The target was a sigma-70 family RNA polymerase sigma factor from an Acidimicrobiales bacterium.

Target sequence: MTTPDADEDDRLFAELYPALRRFAAVVAADDLDPDDLLQEAVVRTLRRGPLHRLDAPGPYLRTAMAHLAANHDRQRGRERRAHERIAASNDVGAPPAYPSDLDDLALLSSHDRAVLYLADVERLPLAEVARILGTSTTNARARASRARRRLARTLAQGADR

Starting binder sequence: MKNLTKKQKIGVELAMGAIQSDNPAHHKEVREDFEDFLKENPDLSESAKEFIQEIIKKLKENE

This is the structural model for those sequences.
Amino acid sequence: MTTPDADEDDRLFAELYPALRRFAAVVAADDLDPDDLLQEAVVRTLRRGPLHRLDAPGPYLRTAMAHLAANHDRQRGRERRAHERIAASNDVGAPPAYPSDLDDLALLSSHDRAVLYLADVERLPLAEVARILGTSTTNARARASRARRRLARTLAQGADR
Amino acid sequence: MKNLTKKQKIGVELAMGAIQSDNPAHHKEVREDFEDFLKENPDLSESAKEFIQEIIKKLKENE
Repeated sequence: MTTPDADEDDRLFAELYPALRRFAAVVAADDLDPDDLLQEAVVRTLRRGPLHRLDAPGPYLRTAMAHLAANHDRQRGRERRAHERIAASNDVGAPPAYPSDLDDLALLSSHDRAVLYLADVERLPLAEVARILGTSTTNARARASRARRRLARTLAQGADR
Repeated sequence: MKNLTKKQKIGVELAMGAIQSDNPAHHKEVREDFEDFLKENPDLSESAKEFIQEIIKKLKENE
């Protein structure tokens, strides 16, 4: 038997789920399950209170997912940099012939995917993108432009392969 | 076209989402970013240039 708050939250979440799941799939790295990402965002949000009492639960959950995905990327980045440092120091006097970690440098981060998805696919105004990502409109525009140039680099590398 | 990795397919989907936008000002902003990329990277392979130029062309057509 559920509480009235839980019933209302269940209906609200069912309405939000399709869009939230698409966002999760876009921003999650390959080794992060989009369902786990969305579930963690929901769990963290419910610790603060019912979803239906949020002014904008869809944007709020997107913000939570973006933060969690960025944290995951930072952990991956630290691990890659540590491995690259070890490889570079072991290869003193010669550059690496086949740097296997360059694929990660060409790939879009979770933040890049989030900003591009919200701006270019969902076509939200930059002011709304900025609100979701916790930044200024000016900064969101600059980040979108930088992400698009990284996207172009990734596409160029794919065309060569 | 070469077969794309999963992440490259996601990147193409993001670019094509921008092309499918009904907002002409948005298309221009995206096009300018891709054009700037070409200017910044003159040593790209011919296939890479052609791919990016096709995206730019589609964005121009929708502006």

Every structure and binding outcome described here was predicted by computation, and none was measured.

## Design 1: K7A/F34D

K7A/F34D scored far below the starting binder, which remained the parent sequence. Binder K7 had formed a salt bridge with target D30, and binder F34 had rested against target L151, A152 and L155. The variant could not be placed reliably. Putting a carboxylate on that nonpolar patch was probably costly, although the two changes were not tested separately.

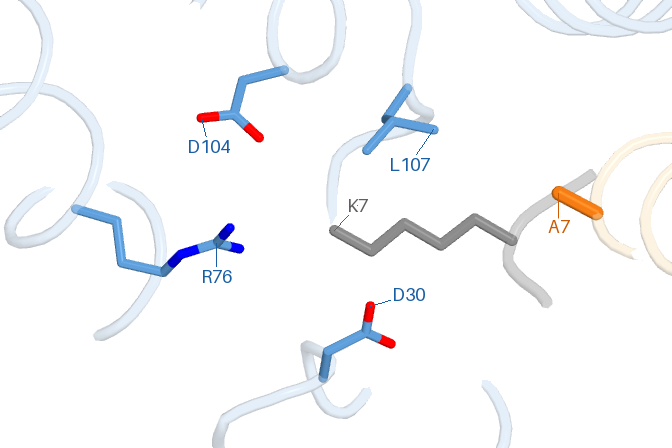
K7A is overlaid on the parent's pose near target D30, R76 and L107, with the old side chain gray, the new one orange and target residues blue. Only one of the repeated predictions is pictured each time, with dashes for its possible hydrogen bonds; some don't hold up in repeat predictions, and the text doesn't count them.

## Design 2: H26R

Predicted affinity decreased with H26R. Binder H26, in the loop after helix 1, had hydrogen-bonded to target D120. Losing that bond may have mattered, but the arginine variant's binding mode was too uncertain to tell.

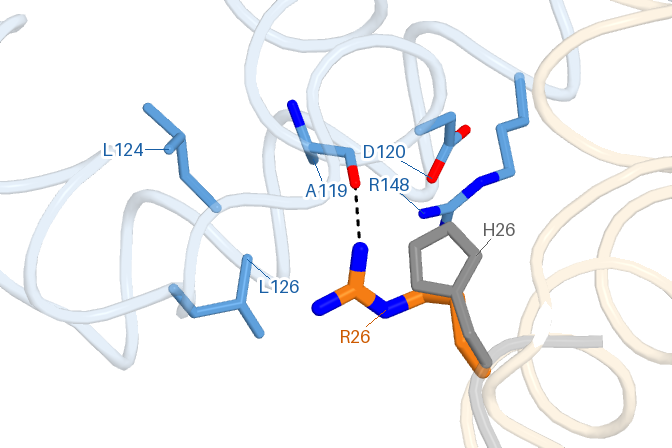
H26R is shown with target A119, D120, L124, L126 and R148.

## Design 3: D22E

D22E underperformed the parent sequence in silico. Binder loop residue D22 had only grazed target R123, and glutamate preserved its charge. The variant had no dependable placement, and so marginal a contact did not explain the decline.

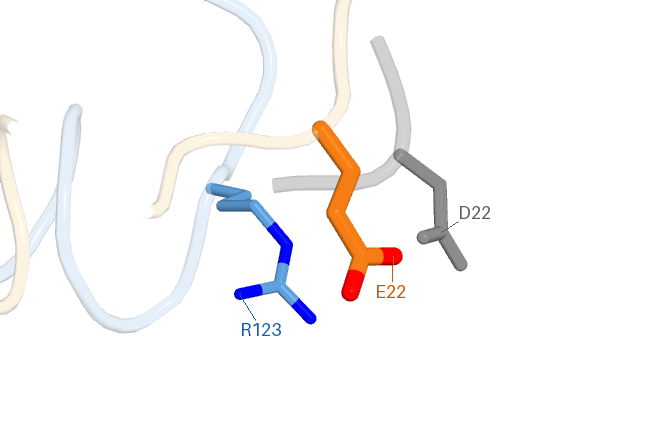
D22E is shown beside target R123.

## Design 4: A18D/S47T

A18D/S47T was predicted to destabilize the complex severely. Binder A18 in helix 1 had lain against target D120, while binder S47 in helix 3 had hydrogen-bonded to target D160. The new contacts were unresolved. Threonine retained a hydroxyl, so repulsion between the new aspartate and target D120 seemed the likelier cause, though neither change was isolated.

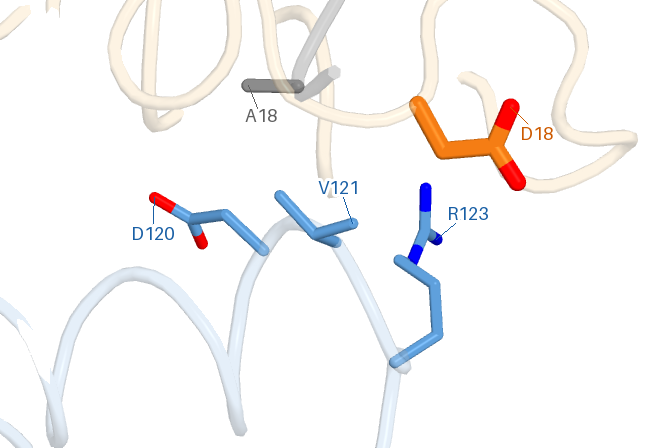
A18D is shown with target D120, V121 and R123.

## Design 5: S21P

S21P was far inferior by the score. Binder S21 had contacted target R123 from the loop after helix 1, and no trustworthy arrangement emerged with proline. Proline restricts the backbone and lacks an amide hydrogen, so it may have distorted this loop.

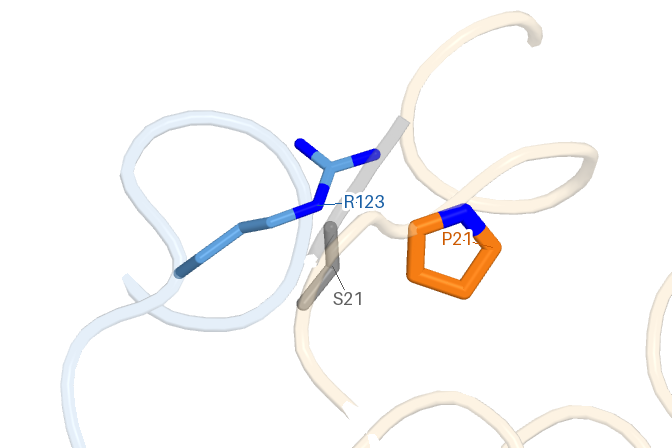
S21P is shown next to target R123.

## Design 6: Q8L

Q8L scored below the parent sequence. Binder Q8 in helix 1 had touched target G158, and leucine reached both G158 and L155. However, neighboring binder K7 no longer packed against target D30. The added hydrophobic contact may have come at the price of a shift in the helix.

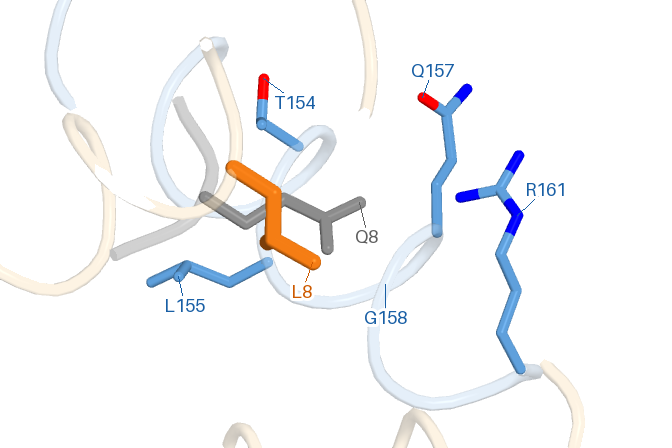
Q8L is shown with target T154, L155 and G158.

## Design 7: G11P

With G11P, predicted affinity increased, and the variant became the parent sequence. Binder G11 in helix 1 had made only glancing contact with target L151 and L155, whereas proline nestled against L108, T154 and L155. Binder L14 also gained contact with target L151, and binder I52 with target A156. Although proline often disrupts helices, its compact ring apparently filled a largely nonpolar space that glycine had left empty.

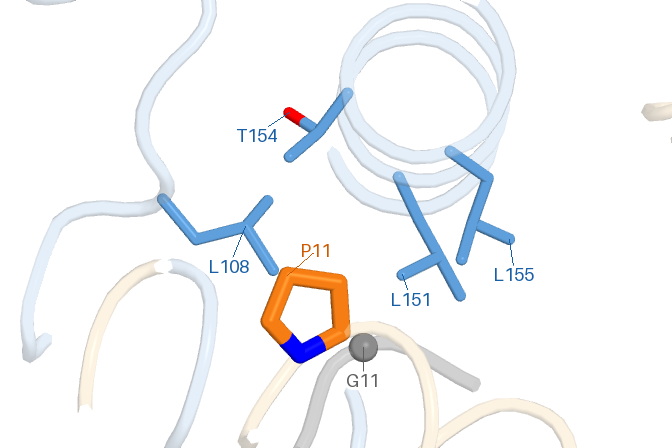
G11P is shown among target L108, L151, T154 and L155.

## Design 8: A48K/I52V

A48K/I52V, both in binder helix 3, was inferior by the score to the G11P parent. Lysine kept the alanine's contact with target A156 and added a salt bridge to target D160, but binder S45 lost its hydrogen bond to that aspartate. The shorter valine still touched target A156 but no longer reached A152. Either loss could have outweighed the new charge pair.

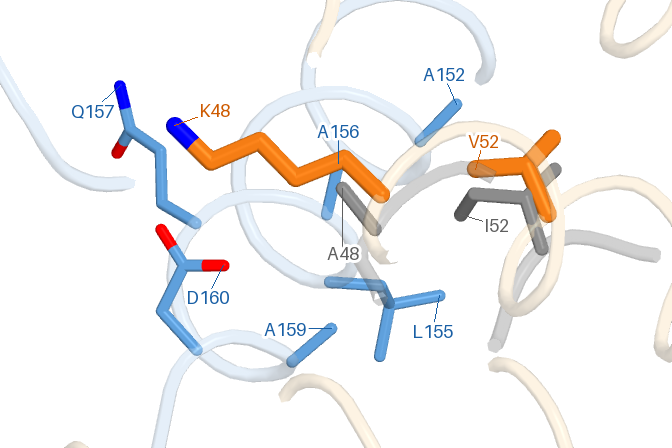
A48K/I52V is shown with target A152, A156 and D160.

## Design 9: D33A

Predicted affinity fell sharply with D33A. Binder D33 in helix 2 had hydrogen-bonded to target S145 and formed salt bridges with R148 and R149. Alanine could supply none of these bonds, and the variant's position on the target was uncertain. The carboxylate therefore appeared to anchor the helix to this basic patch.

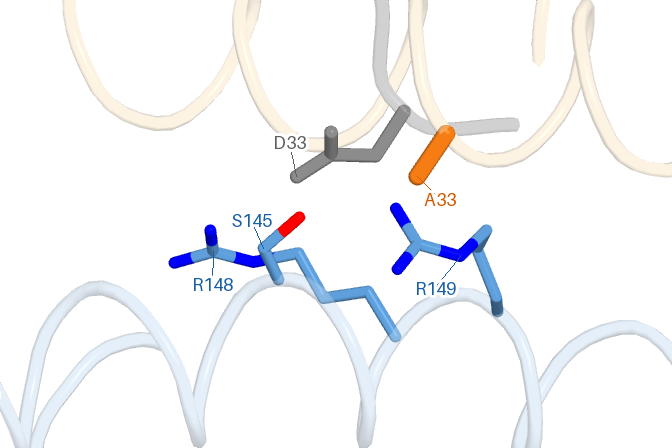
D33A is shown with target S145, R148 and R149.

## Design 10: N23Q/H26R

N23Q/H26R outperformed the parent sequence in silico, and both changes were carried forward. Binder Q23, like the asparagine before it, only brushed target R123. Binder R26 gave up the histidine's hydrogen bond to target D120, kept one to the backbone of A119 and added another to the backbone of L124. Its longer reach may have secured the loop despite the like charge of target R148 nearby. Because H26R alone had scored below the starting binder, any benefit from arginine seemed to depend on Q23, P11 or both.

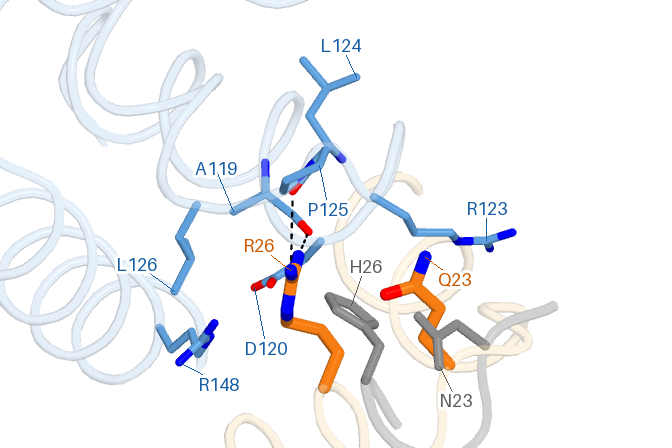
N23Q/H26R is shown with target A119, D120, R123, L124 and R148.

## Design 11: F34L

F34L scored far below the new parent sequence. Binder F34 in helix 2 had covered target L151, A152 and L155, and the leucine variant yielded no reliable complex. Hydrophobicity alone was apparently insufficient, suggesting that the patch needed the size or flat shape of the phenyl ring.

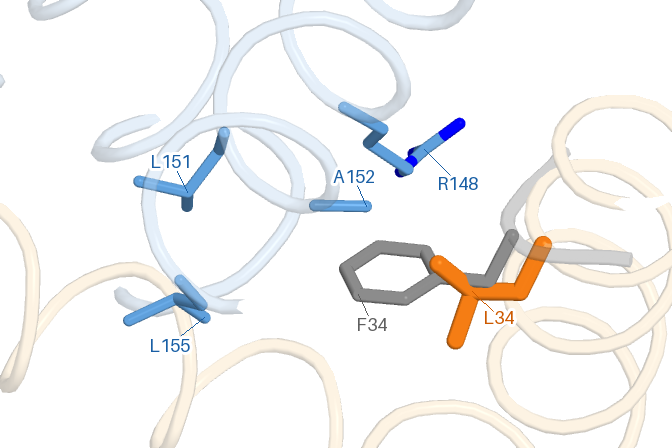
F34L is shown with target L151, A152 and L155.

## Design 12: F34H

F34H was predicted to destabilize the complex greatly. Histidine kept an aromatic ring at the binder position facing target L151, A152 and L155, but a smaller, more polar one, and its contacts could not be established. Together with F34L, this pointed to a need for both bulk and nonpolar character.

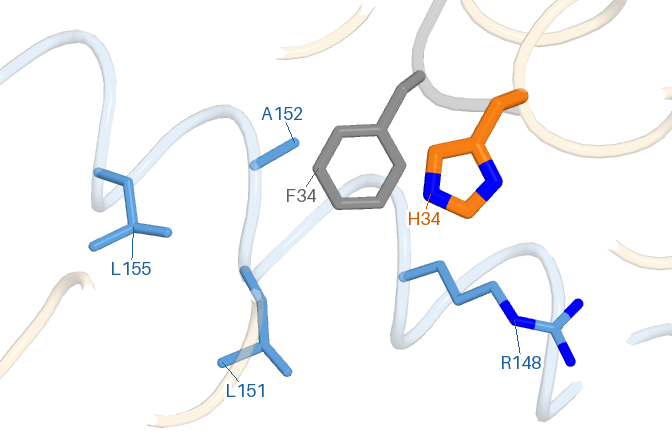
F34H is shown facing target L151, A152 and L155.

## Design 13: G17A

G17A underperformed the parent sequence in silico by a wide margin. Binder G17 in helix 1 had made a backbone hydrogen bond to target R123. Alanine lost that bond and pressed against target V121 instead. Even one methyl group may have been enough to prevent the close approach of the backbone.

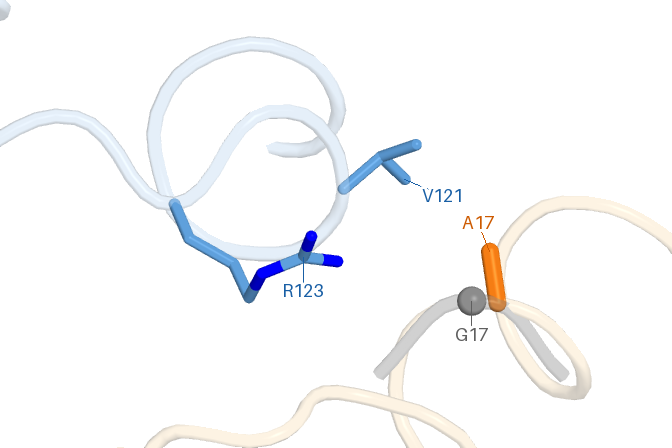
G17A is shown with target V121 and R123.

## Design 14: P11E

P11E caused a large decrease in predicted affinity. Glutamate hydrogen-bonded to target T154 and touched L151, but lost the proline's contacts with L108 and L155. Along helix 1, binder K7, I10 and L14 lost packing against target D30, R113 and L151, respectively, although binder A18 gained contact with target D120. A long, charged side chain among leucines probably unseated the helix.

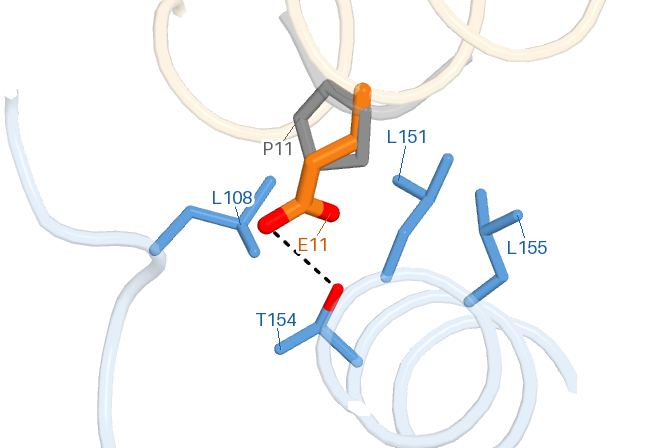
P11E is shown among target L108, L151, T154 and L155.

## Design 15: R26H/D33A

By the score, R26H/D33A was much inferior to the parent sequence. The restored binder H26 kept the hydrogen bond to the target A119 backbone and touched R123, but lost the bond to L124. Binder A33 still contacted target R148, without the aspartate's salt bridges or its hydrogen bond to S145, and binder V30 lost contact with target R148. Given its earlier effect alone, D33A could have accounted for much of the drop.

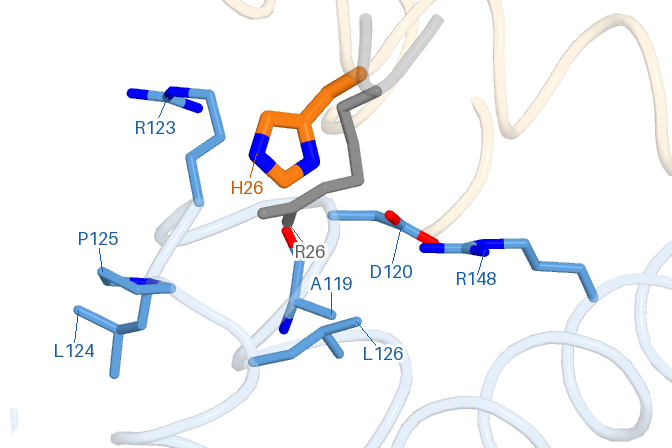
R26H is shown with target A119, R123 and L124.

## Design 16: P11L/F37V

Predicted affinity decreased steeply with P11L/F37V. Binder L11 touched only target L151, abandoning the proline's three partners. In helix 2, binder F37 had spanned target A152, R153 and A156, whereas valine contacted R149 and A152. Binder I10, S21 and F34 also lost contacts. Leucine may have been too bulky for its site and valine too small, but their effects could not be separated.

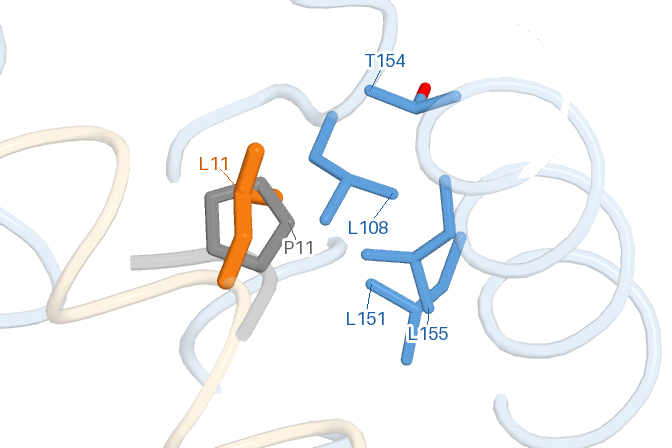
P11L is shown with target L108, L151, T154 and L155.

## Design 17: I10V/D33W

I10V/D33W scored well below the parent sequence, a large drop. Binder I10 had leaned on target R113, and binder D33 had bonded to target S145, R148 and R149. The variant's placement was unreliable. Exchanging the carboxylate for a bulky, neutral ring was a plausible cause, consistent with D33A, though the shorter valine may have contributed.

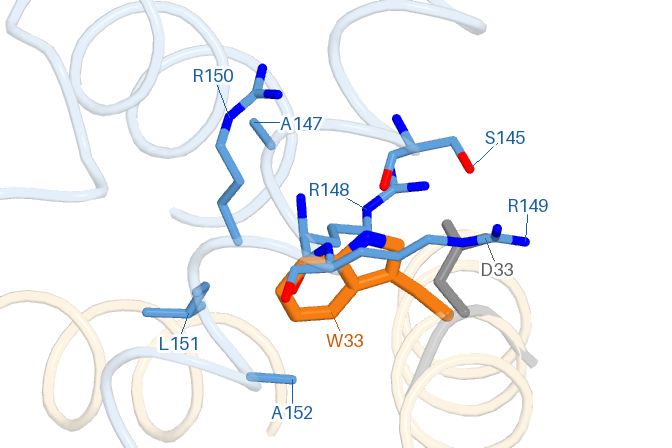
D33W is overlaid on the parent's pose near target S145, R148 and R149.

## Design 18: F37D/A48R

F37D/A48R was predicted to destabilize the complex strongly. Binder F37 and A48 had both packed against target A156, with F37 also covering A152 and R153. No credible binding mode was obtained. Aspartate removed a broad nonpolar surface and arginine may have crowded a tight site, so either change could have been responsible.

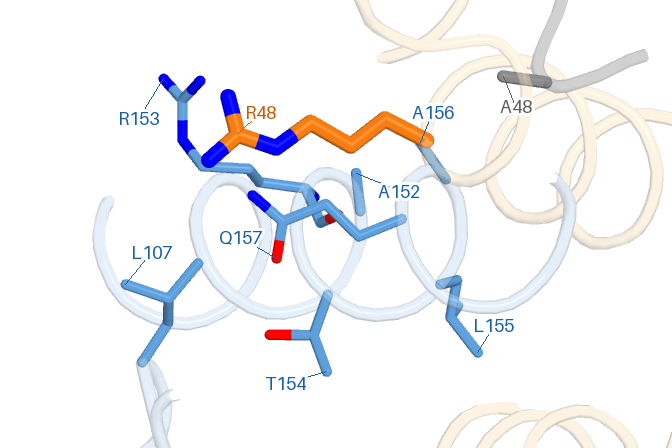
A48R is overlaid on the parent's pose near target A152, R153 and A156.

## Design 19: K7S

K7S was superior by the score and was retained. In the parent sequence, binder K7 had simply packed against target D30, whereas serine hydrogen-bonded to it through both side chain and backbone. Binder K6 gained hydrogen bonds to the target backbone at A29 and L32, and binder A18 gained contact with target D120. The short, polar side chain probably let the start of helix 1 settle closer to this target loop.

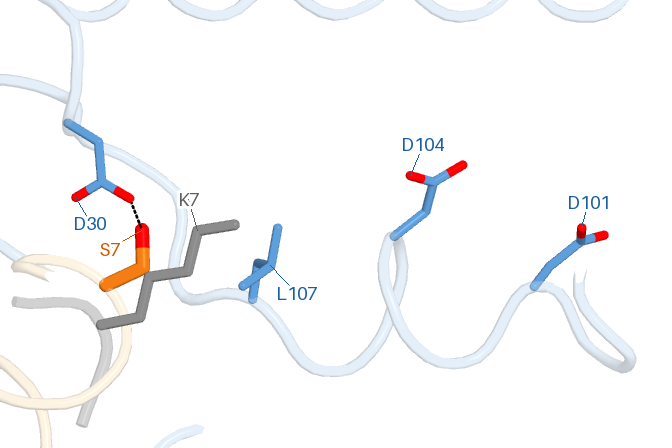
K7S is shown with target D30, D101, D104 and L107.

## Final design and target preferences

The best design overall, K7S/G11P/N23Q/H26R, scored far above the starting binder, and its interface was predicted with confidence.

Final binder sequence: MKNLTKSQKIPVELAMGAIQSDQPARHKEVREDFEDFLKENPDLSESAKEFIQEIIKKLKENE

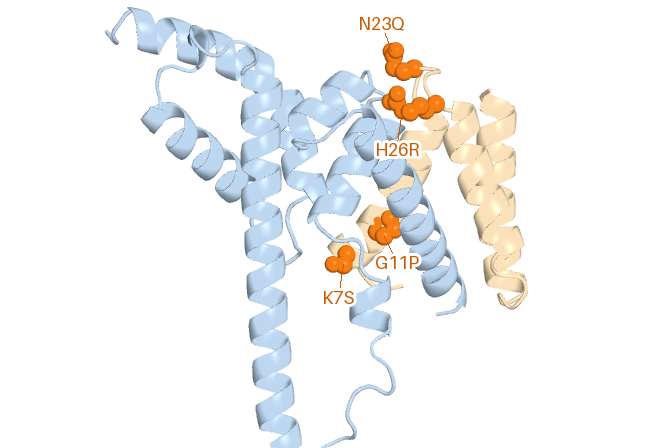
The final complex is shown with the target pale blue, the binder pale orange and side chains that differ from the start as orange spheres.

The predictions favored a nonpolar core against the target helix running from L151 to A159. Binder F34 was best kept as phenylalanine, since even leucine or histidine fared much worse. Compact proline suited binder position 11, against target L108, T154 and L155, better than glycine or glutamate. Binder F37, A48 and I52 extended this core, and designs that shrank F37 or I52 or placed a long cation at 48 scored lower, though only as paired changes.

Around the core, the predictions favored aspartate at binder position 33 for target S145, R148 and R149, with binder E29, D36 and E40 supplying further salt bridges to target arginines. They also favored serine at binder position 7 for target D30, and Q23 with R26, in the P11 background, near target A119 to L124. Binder S45 and S47 provided hydrogen bonds to target D160.

The computed outcomes argued against a side chain at binder G17, proline at 21, glutamate at 22, leucine at 8 and, less certainly, an acid at 18 facing target D120. An added hydrophobic contact or salt bridge did not raise predicted affinity in the designs where it displaced existing interactions.